Mutating a nanobody against a tick BEN domain-containing protein

The target was a BEN domain-containing protein from Ixodidae, possibly a single domain of it.

Target sequence: MQVHLGSDIHIPADKWQRLIDEPKDTLFVRKAAKAIWGLQNLYNRSITGTACRRYLYKGGGPGTSVKKALTPTKLQALKSAFEQHLEKYPSKVQNTKRRSNVNRYLADMLKVLKR

Starting nanobody, numbered sequentially along the chain: QVQLVESGGGLVQAGGSLRLSCAASGRTSSIKLMGWFRQAQGKEREFVATIVRRGGISYYTNSVKGRFTISRDDATNTVYLQMNSLKPEDTAIYYCAARNTTSVAKVSKAEGYLYWGQGTQVTVSS

Folding the sequences together gives this model.
């Protein structure tokens, strides 16, 4: 059995079960990102993609290192998964605030993977 | 106290397409998942697909992934099963089913579903 998270994003049901059993918002987002992208595909990424600041300041040509954006369809799949997490684990924190933290949790995780 | 009514079944040639609909009525506010099972003659009822009411998550049996798409219109409490690239082995009675939990446990098991429709026949000729 496969779980469809949107677009062409599918994960095995046993992986989904382990993911949805995580009650903490931050840990859920980190586990979901690893499940959707794979750990290796998360290195040297940012949510929106950024041109290297050196390139911008120097007016130089291409060839400087840039961070690639997270794949938009996979990001939407993570947000769809987060909606199920919100439904399973109610909190005194409003869900609109919990949703607004998702990009920050992702950004923090991506920074740690950089080292 | 929940009624499920299927429509859209019929006879189609192999490679063809059909779209099934299931309209839910009654006290539908407790429904968390709606989906489809099928039963071929002489076989046990098997899971096809189910969709969560909110969030766009859906579940598929492996044999229909990439060919079948489940979707939901929450305003009308209706789910659809778009069946493409149909094969003779897809021939079955298709049952709409609904449950009151988003739990992954028994999501592919008939015993995990509380409400059932009457079924609609899908026949795929070679």
């Amino acid at each position: 059995m496969q779980v469809h998270l949107g677009s062409d994003i599918h994960i095995p049901a046993d992986k989904w079960q382990r993911l949805i059993d995580e009650p903490k918002d931050t840990l859920f987002v980190r586990k979901a990102a690893k499940a959707i992208w794979g750990l290796q595909n998360l290195y040297n990424r940012s949510i929106t993609g950024t041109a290297c600041r050196r390139y911008l300041y120097k007016g130089g040509g291409p060839g400087t290192s840039v961070k690639k954006a997270l794949t938009p369809t996979k990001l939407q799949a993570l947000k769809s998964a987060f909606e199920q997490h919100l439904e399973k684990y109610p909190s005194k924190v409003q869900n609109t605030k919990r949703r607004s933290n998702v990009n920050r949790y992702l950004a923090d995780m991506l920074k740690v993977l950089k080292r | 106290q929940v009624q499920l009514v299927e429509s859209g079944g019929g006879l189609v040639q192999a490679g063809g397409s059909l779209r099934l609909s299931c309209a839910a009525s009654g006290r539908t506010s407790s429904i968390k998942l709606m989906g489809w099972f099928r039963q071929a003659q002489g076989k046990e009822r098997e899971f096809v697909a189910t969709i969560v009411r909110r969030g766009g998550i859906s579940y598929y049996t492996n044999s229909v992934k990439g060919r079948f798409t489940i979707s939901r219109d929450d305003a009308t409490n209706t789910v659809y099963l778009q069946m493409n690239s149909l094969k003779p082995e897809d021939t079955a009675i298709y049952y709409c089913a609904a449950r009151n939990t988003t739990s992954v446990a028994k999501v592919s098991k008939a015993e995990g579903y509380l409400y059932w429709g009457q079924g609609t026949q899908v026949t795929v000729s070679s």

Every structure and binding outcome here came from computation, and none from measurement.

1. For the R54→H/S58→T/A105→H variant, predicted binding was worse than for the starting design, the first reference. In the binder's CDR2, R54 had made a backbone hydrogen bond to target Q84 and S58 had hydrogen-bonded to target H4, while A105 in CDR3 had grazed target Q17. The variant could not be placed reliably on the target, and no single mutation could be blamed.

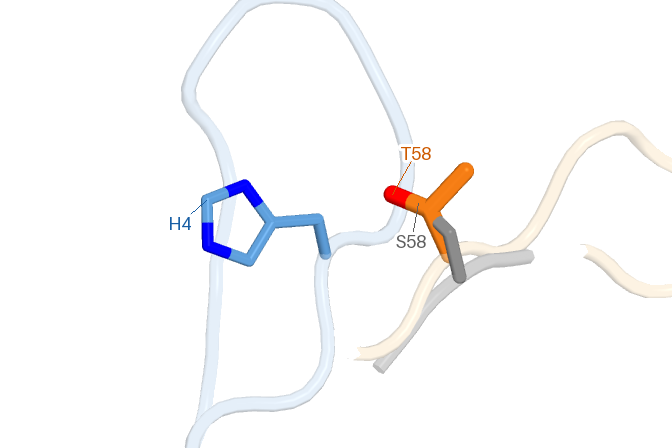
S58→T beside target H4, with the old side chain in gray, the new one in orange and target residues in blue. These views use one predicted model apiece and draw its polar contacts as dashes; only those that persist from model to model count as bonds in the text.

2. I57→L likely disfavored complex formation, according to the prediction. The binder's CDR2 isoleucine had rested against target L5, S80, A81 and Q84, whereas leucine gave no dependable arrangement. The two are equally large and similarly hydrophobic but branch at different carbons, so shape may have mattered here. The starting design remained the reference.

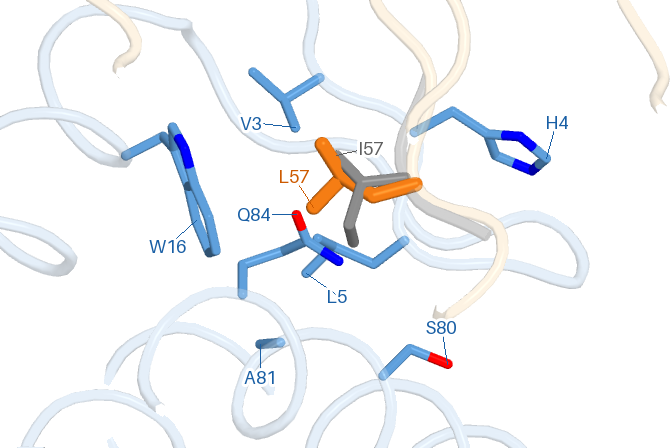
I57→L among target V3, H4, L5, W16, S80, A81 and Q84.

3. The predicted change in binding for S58→M was a large increase. This CDR2 position kept its backbone-to-backbone hydrogen bond with H4, on a target strand, and traded serine's additional hydrogen bond for packing against that histidine. A long, flexible methionine plausibly covered the ring better. Binder Y59 also gained a hydrogen bond to target Q84, and binder V104 reached target W16, although binder R54 lost its bond to Q84 and binder K65 left target H10. This variant became the reference.

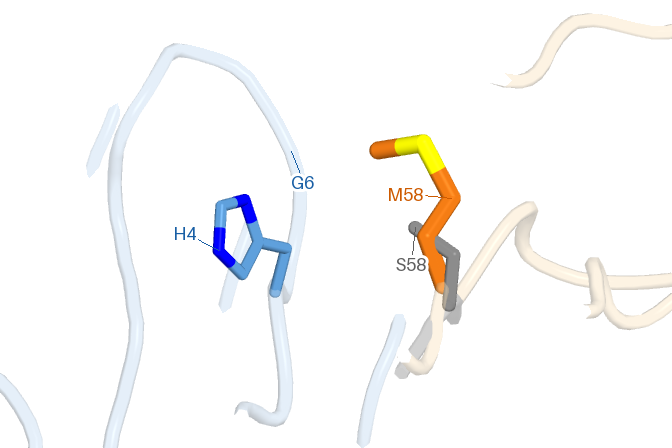
S58→M with target H4 and G6.

4. Within the binder, the R54→E change decreased predicted affinity for the target. In the new reference, this CDR2 arginine formed a salt bridge with target E83, despite lying near the positive target R99. Glutamate put a negative charge beside E83, probably turning attraction into repulsion, and the bond from binder Y59 to target Q84 disappeared. The mutation was dropped.

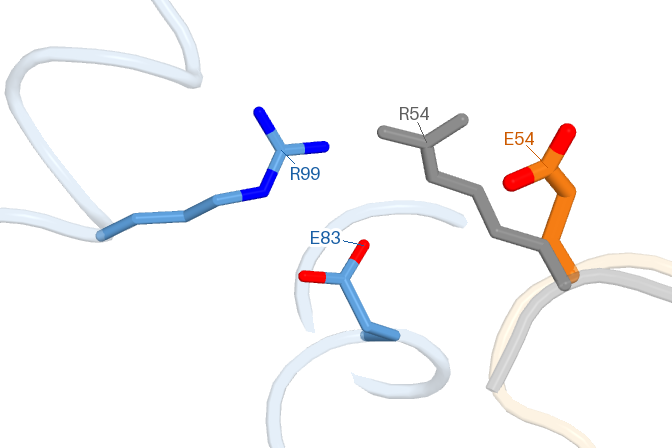
R54→E with target E83 and R99.

5. Once K32→N was introduced, the modelled interaction weakened greatly. The binder's CDR1 lysine had formed a salt bridge with target E87, which the shorter, neutral asparagine hardly reached. Binder R54 exchanged its salt bridge with target E83 for a backbone hydrogen bond to target Q84, and binder Y59 lost its bond to Q84. Reduced charge pairing may explain the decline, and lysine stayed.

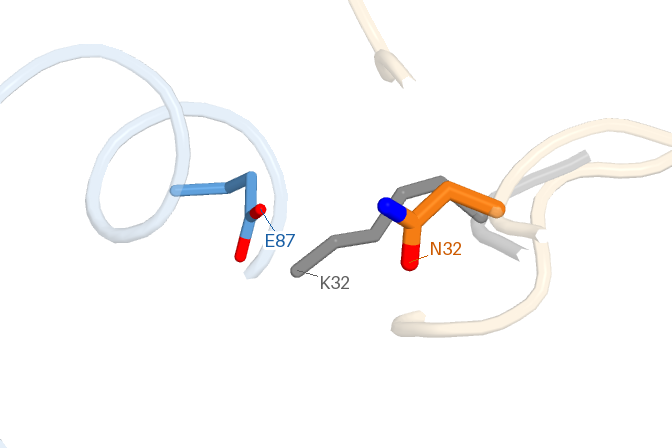
K32→N with target E87.

6. For the K32→S variant, the interface was predicted to bind far worse. Serine, small and uncharged, made no lasting contact with the target. Binder R54 picked up a salt bridge to target E87, the lysine's former partner, but this apparently did not compensate. The reference was unchanged.

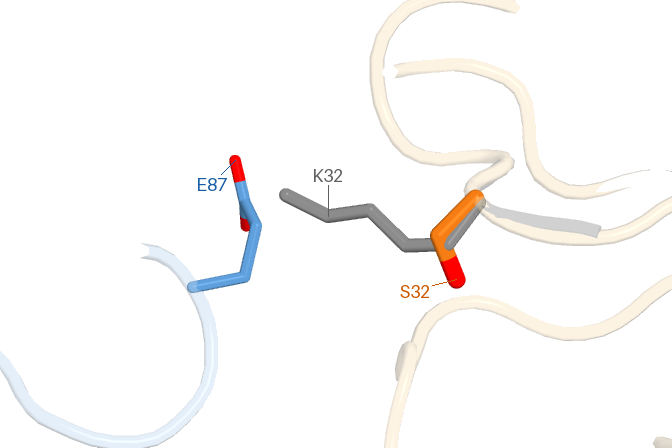
K32→S with target E87.

7. Y59→S likely disfavored complex formation, by a large computed margin. The binder's CDR2 tyrosine had lain against target M1, V3 and W16 and hydrogen-bonded to target W16 and Q84. Serine offered a hydroxyl without the ring's reach or surface, and no trustworthy pose emerged. Tyrosine, which seemed to link the target's strand and helices, was retained.

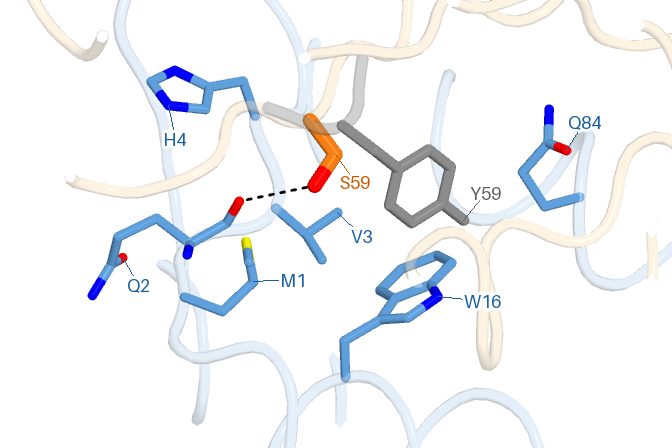
Y59→S among target M1, Q2, V3, H4, W16 and Q84.

8. The computed effect of G56→P on binding was a large decrease. This CDR2 glycine had only brushed target H4, while proline packed against target G6 and S80. However, binder G55 lost its backbone hydrogen bond to S80, and binder R54 lost both its salt bridge with target E83 and its proximity to target R99. Proline restricts the backbone and may have distorted the loop, so that extra contact came at its neighbours' expense. Glycine remained.

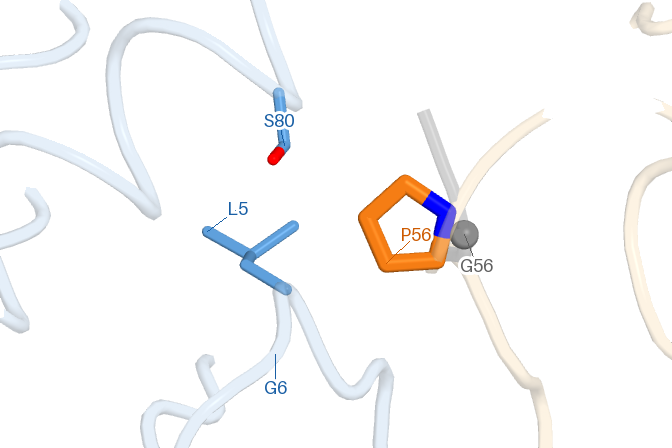
G56→P with target L5, G6 and S80.

9. Within the binder, R54→Y/G56→Y/S108→G sharply decreased expected affinity. In CDR2, Y54 found no stable partner to replace arginine's salt bridge with target E83, Y56 leaned on target Q76, and G55 again lost its bond to target S80. Position 108 in CDR3 skimmed target M1 both before and after. The contacts pointed toward CDR2 without separating the mutations, and none was kept.

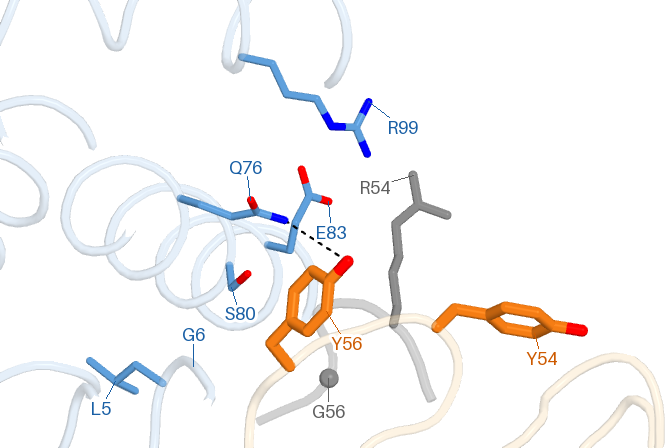
G56→Y and R54→Y with target L5, G6, Q76, S80, E83 and R99.

10. Once Y59→H was introduced, the predicted interaction became much weaker, and the binder had no well-defined placement. Histidine is aromatic and can form hydrogen bonds, but it is smaller and more polar than tyrosine. Together with the serine result, this suggested that the patch around target M1, V3 and W16 suited the full tyrosine side chain, which stayed.

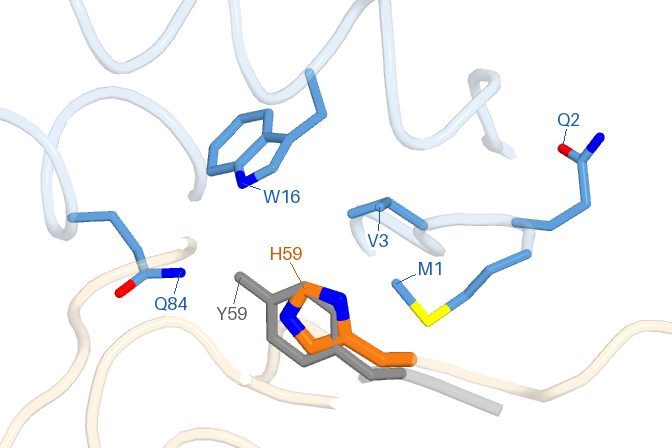
Y59→H among target M1, Q2, V3, W16 and Q84.

11. For the R54→H variant, modelled binding was worse. The binder's histidine settled against target E87 and avoided the like-charge encounter with target R99, but gave up the salt bridge to target E83. A mostly neutral ring seemingly offered too little in exchange, and the reference stood.

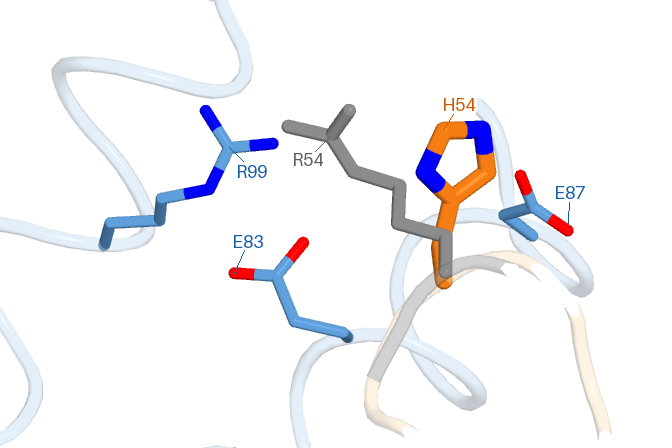
R54→H with target E83, E87 and R99.

12. M58→H was predicted to strongly disfavor complex formation. The binder's methionine had combined backbone pairing with packing on target H4. A rigid, polar ring may have fitted there less readily, although the complex was too uncertain to show what replaced those contacts. Methionine was kept.

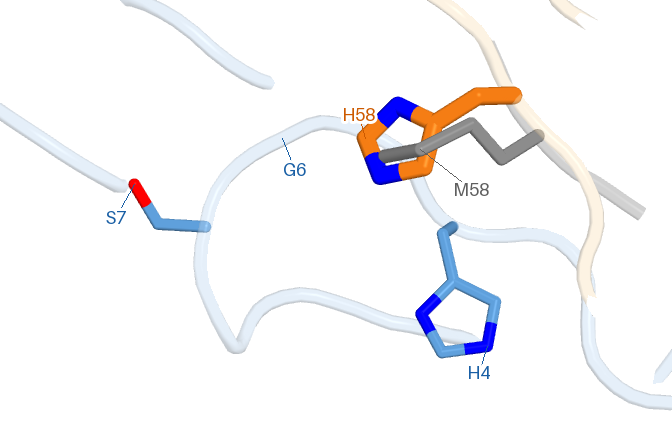
M58→H with target H4, G6 and S7.

13. The expected change in binding for K32→M was a decrease. Methionine approximates lysine's length without its charge, and it made only glancing contact with target E87. Binder R54 no longer paired with target E83 or lay near target R99, and binder I57 lost contact with target W16. The penalty was milder than with asparagine or serine, hinting that length counted as well as charge. Lysine stayed.

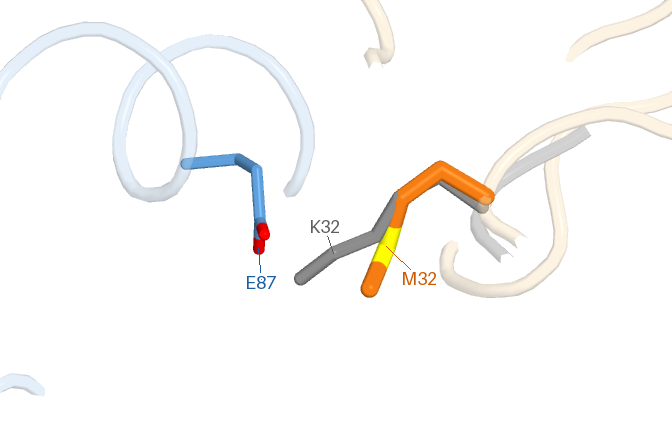
K32→M with target E87.

14. Within the binder, now carrying M58, the I57→L change greatly decreased predicted affinity. Isoleucine had nestled against target L5, W16, S80 and Q84, and leucine again left the binding mode unresolved. Its rejection in both backgrounds supported the idea that this site preferred isoleucine's branching close to the backbone.

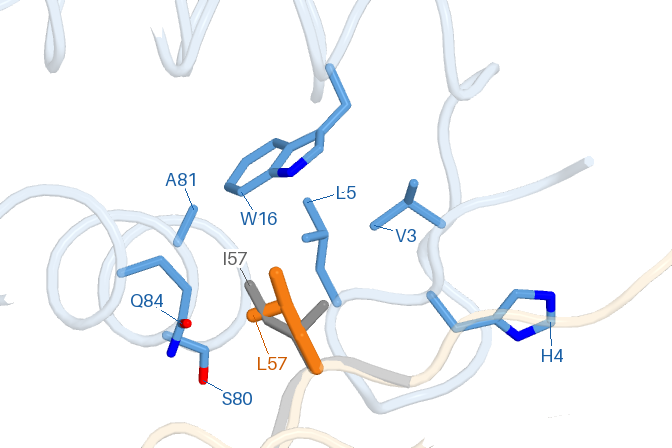
I57→L with target V3, H4, L5, W16, S80, A81 and Q84.

15. Once S108→E was introduced, the computed interaction weakened substantially. Glutamate in CDR3 packed against target M1, which serine had scarcely met, but binder Y59 lost its hydrogen bond to target Q84 and binder V104 lost contact with target W16. A charge beside hydrophobic methionine may have been costly or displaced nearby side chains. The mutation was discarded.

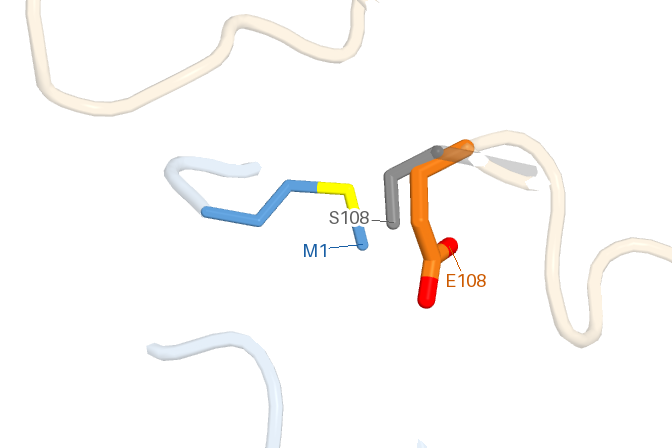
S108→E with target M1.

16. For the V52→T variant, the interface was predicted to bind better. Threonine preserved the CDR2 valine's packing against target Q84 and added a hydrogen bond to it. Binder R54 regained its backbone bond to Q84, while binder Y59 lost its own bond to that residue. Exchanging a methyl for a hydroxyl, with little change in shape, plausibly suited the polar glutamine. This variant, carrying T52 and M58, became the reference.

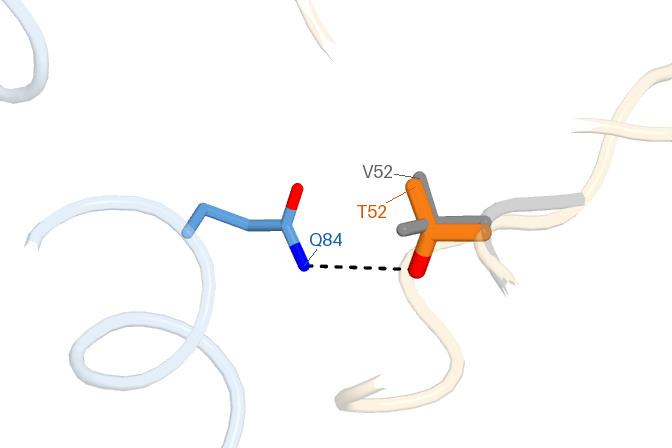
V52→T with target Q84.

17. R54→V/S103→D/A105→R likely favored complex formation, according to the prediction. Binder V54 kept the backbone bond to target Q84, packed against target E83 and removed the positive charge near target R99. In CDR3, where A105 had lacked a steady contact, R105 lay against target Q17 and formed a salt bridge with target D21. Binder position 103 had no lasting partner before or after. Binder F47 and V104 gained packing against target M1 and I20, respectively, while binder K32 lost its salt bridge to target E87 and binder T52 its hydrogen bond to Q84. The new charge pair and reduced repulsion were both plausible contributors, but neither was isolated. All three mutations entered the reference.

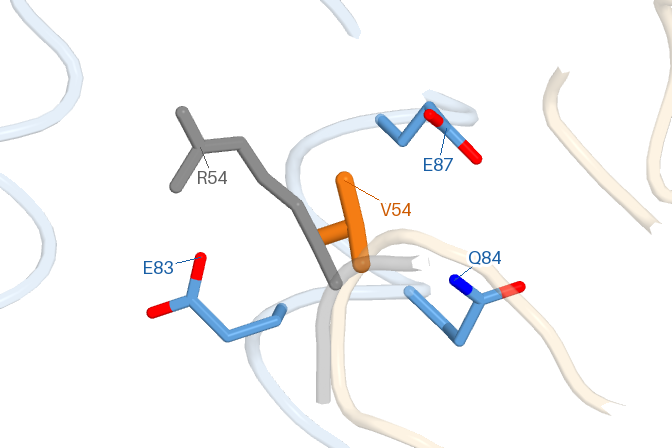
R54→V with target E83, Q84 and E87.

18. The predicted change in binding for T52→V/M58→S/R105→A was a large decrease. Binder V52 still rested on target Q84, but S58 replaced packing against target H4 with a hydrogen bond. Binder A105 made a backbone bond to target Q17 and could not sustain the salt bridge to target D21, and binder V54 left target E83. Binder K32 recovered its salt bridge with target E87, and binder K65 its contact with target H10, apparently without making up the loss. The result supported T52, M58 and R105 as a group, and they were retained.

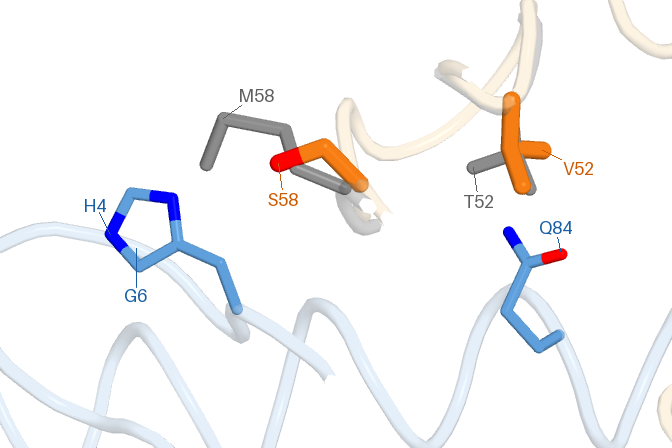
M58→S and T52→V with target H4, G6 and Q84.

The best design overall was variant 17, which carried V52→T/R54→V/S58→M/S103→D/A105→R. It was predicted to bind far better than the start, with a confidently modelled interface.

Final sequence: QVQLVESGGGLVQAGGSLRLSCAASGRTSSIKLMGWFRQAQGKEREFVATITRVGGIMYYTNSVKGRFTISRDDATNTVYLQMNSLKPEDTAIYYCAARNTTDVRKVSKAEGYLYWGQGTQVTVSS

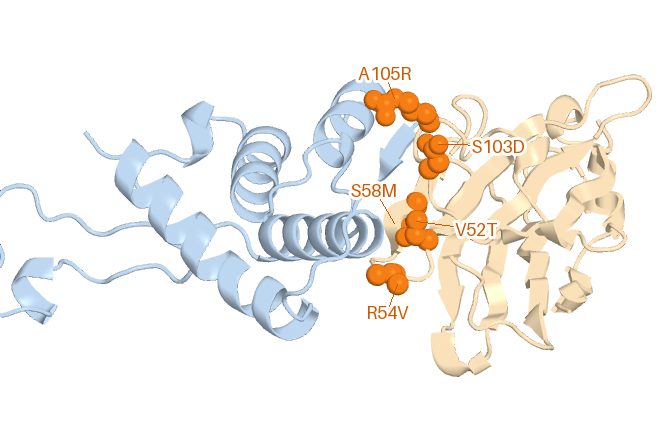
The whole final complex, with the target in pale blue, the binder in pale orange and side chains that differ from the start as orange spheres.

The predictions favored a binder whose backbone at positions 58 and 60 paired with the target strand at H4 and Q2. Methionine at binder position 58, lying against H4, gave the clearest gain from a single mutation. On either side, they favored isoleucine at 57 against target L5, W16, S80 and Q84, and tyrosine at 59 over target M1, V3 and W16.

Along the target helix bearing S80 to E87, the preferred binder had a small, polar threonine at 52, a flexible glycine at 56 and a long, positive lysine at 32, even though that lysine finally just packed against E87. At the other helix, hydrophobic binder V104 covered target W16, Q17 and I20, and positive binder R105 reached target D21. That arginine was favored as part of a set with binder V54 and D103, so its separate worth remained unknown.

The binder changes to avoid, on these predictions, were leucine at 57, histidine at 58, serine or histidine at 59, proline at 56, neutral replacements at 32, glutamate or histidine at 54, and glutamate at 108. Added contact was no guarantee of stronger predicted binding, particularly when neighbouring residues lost theirs.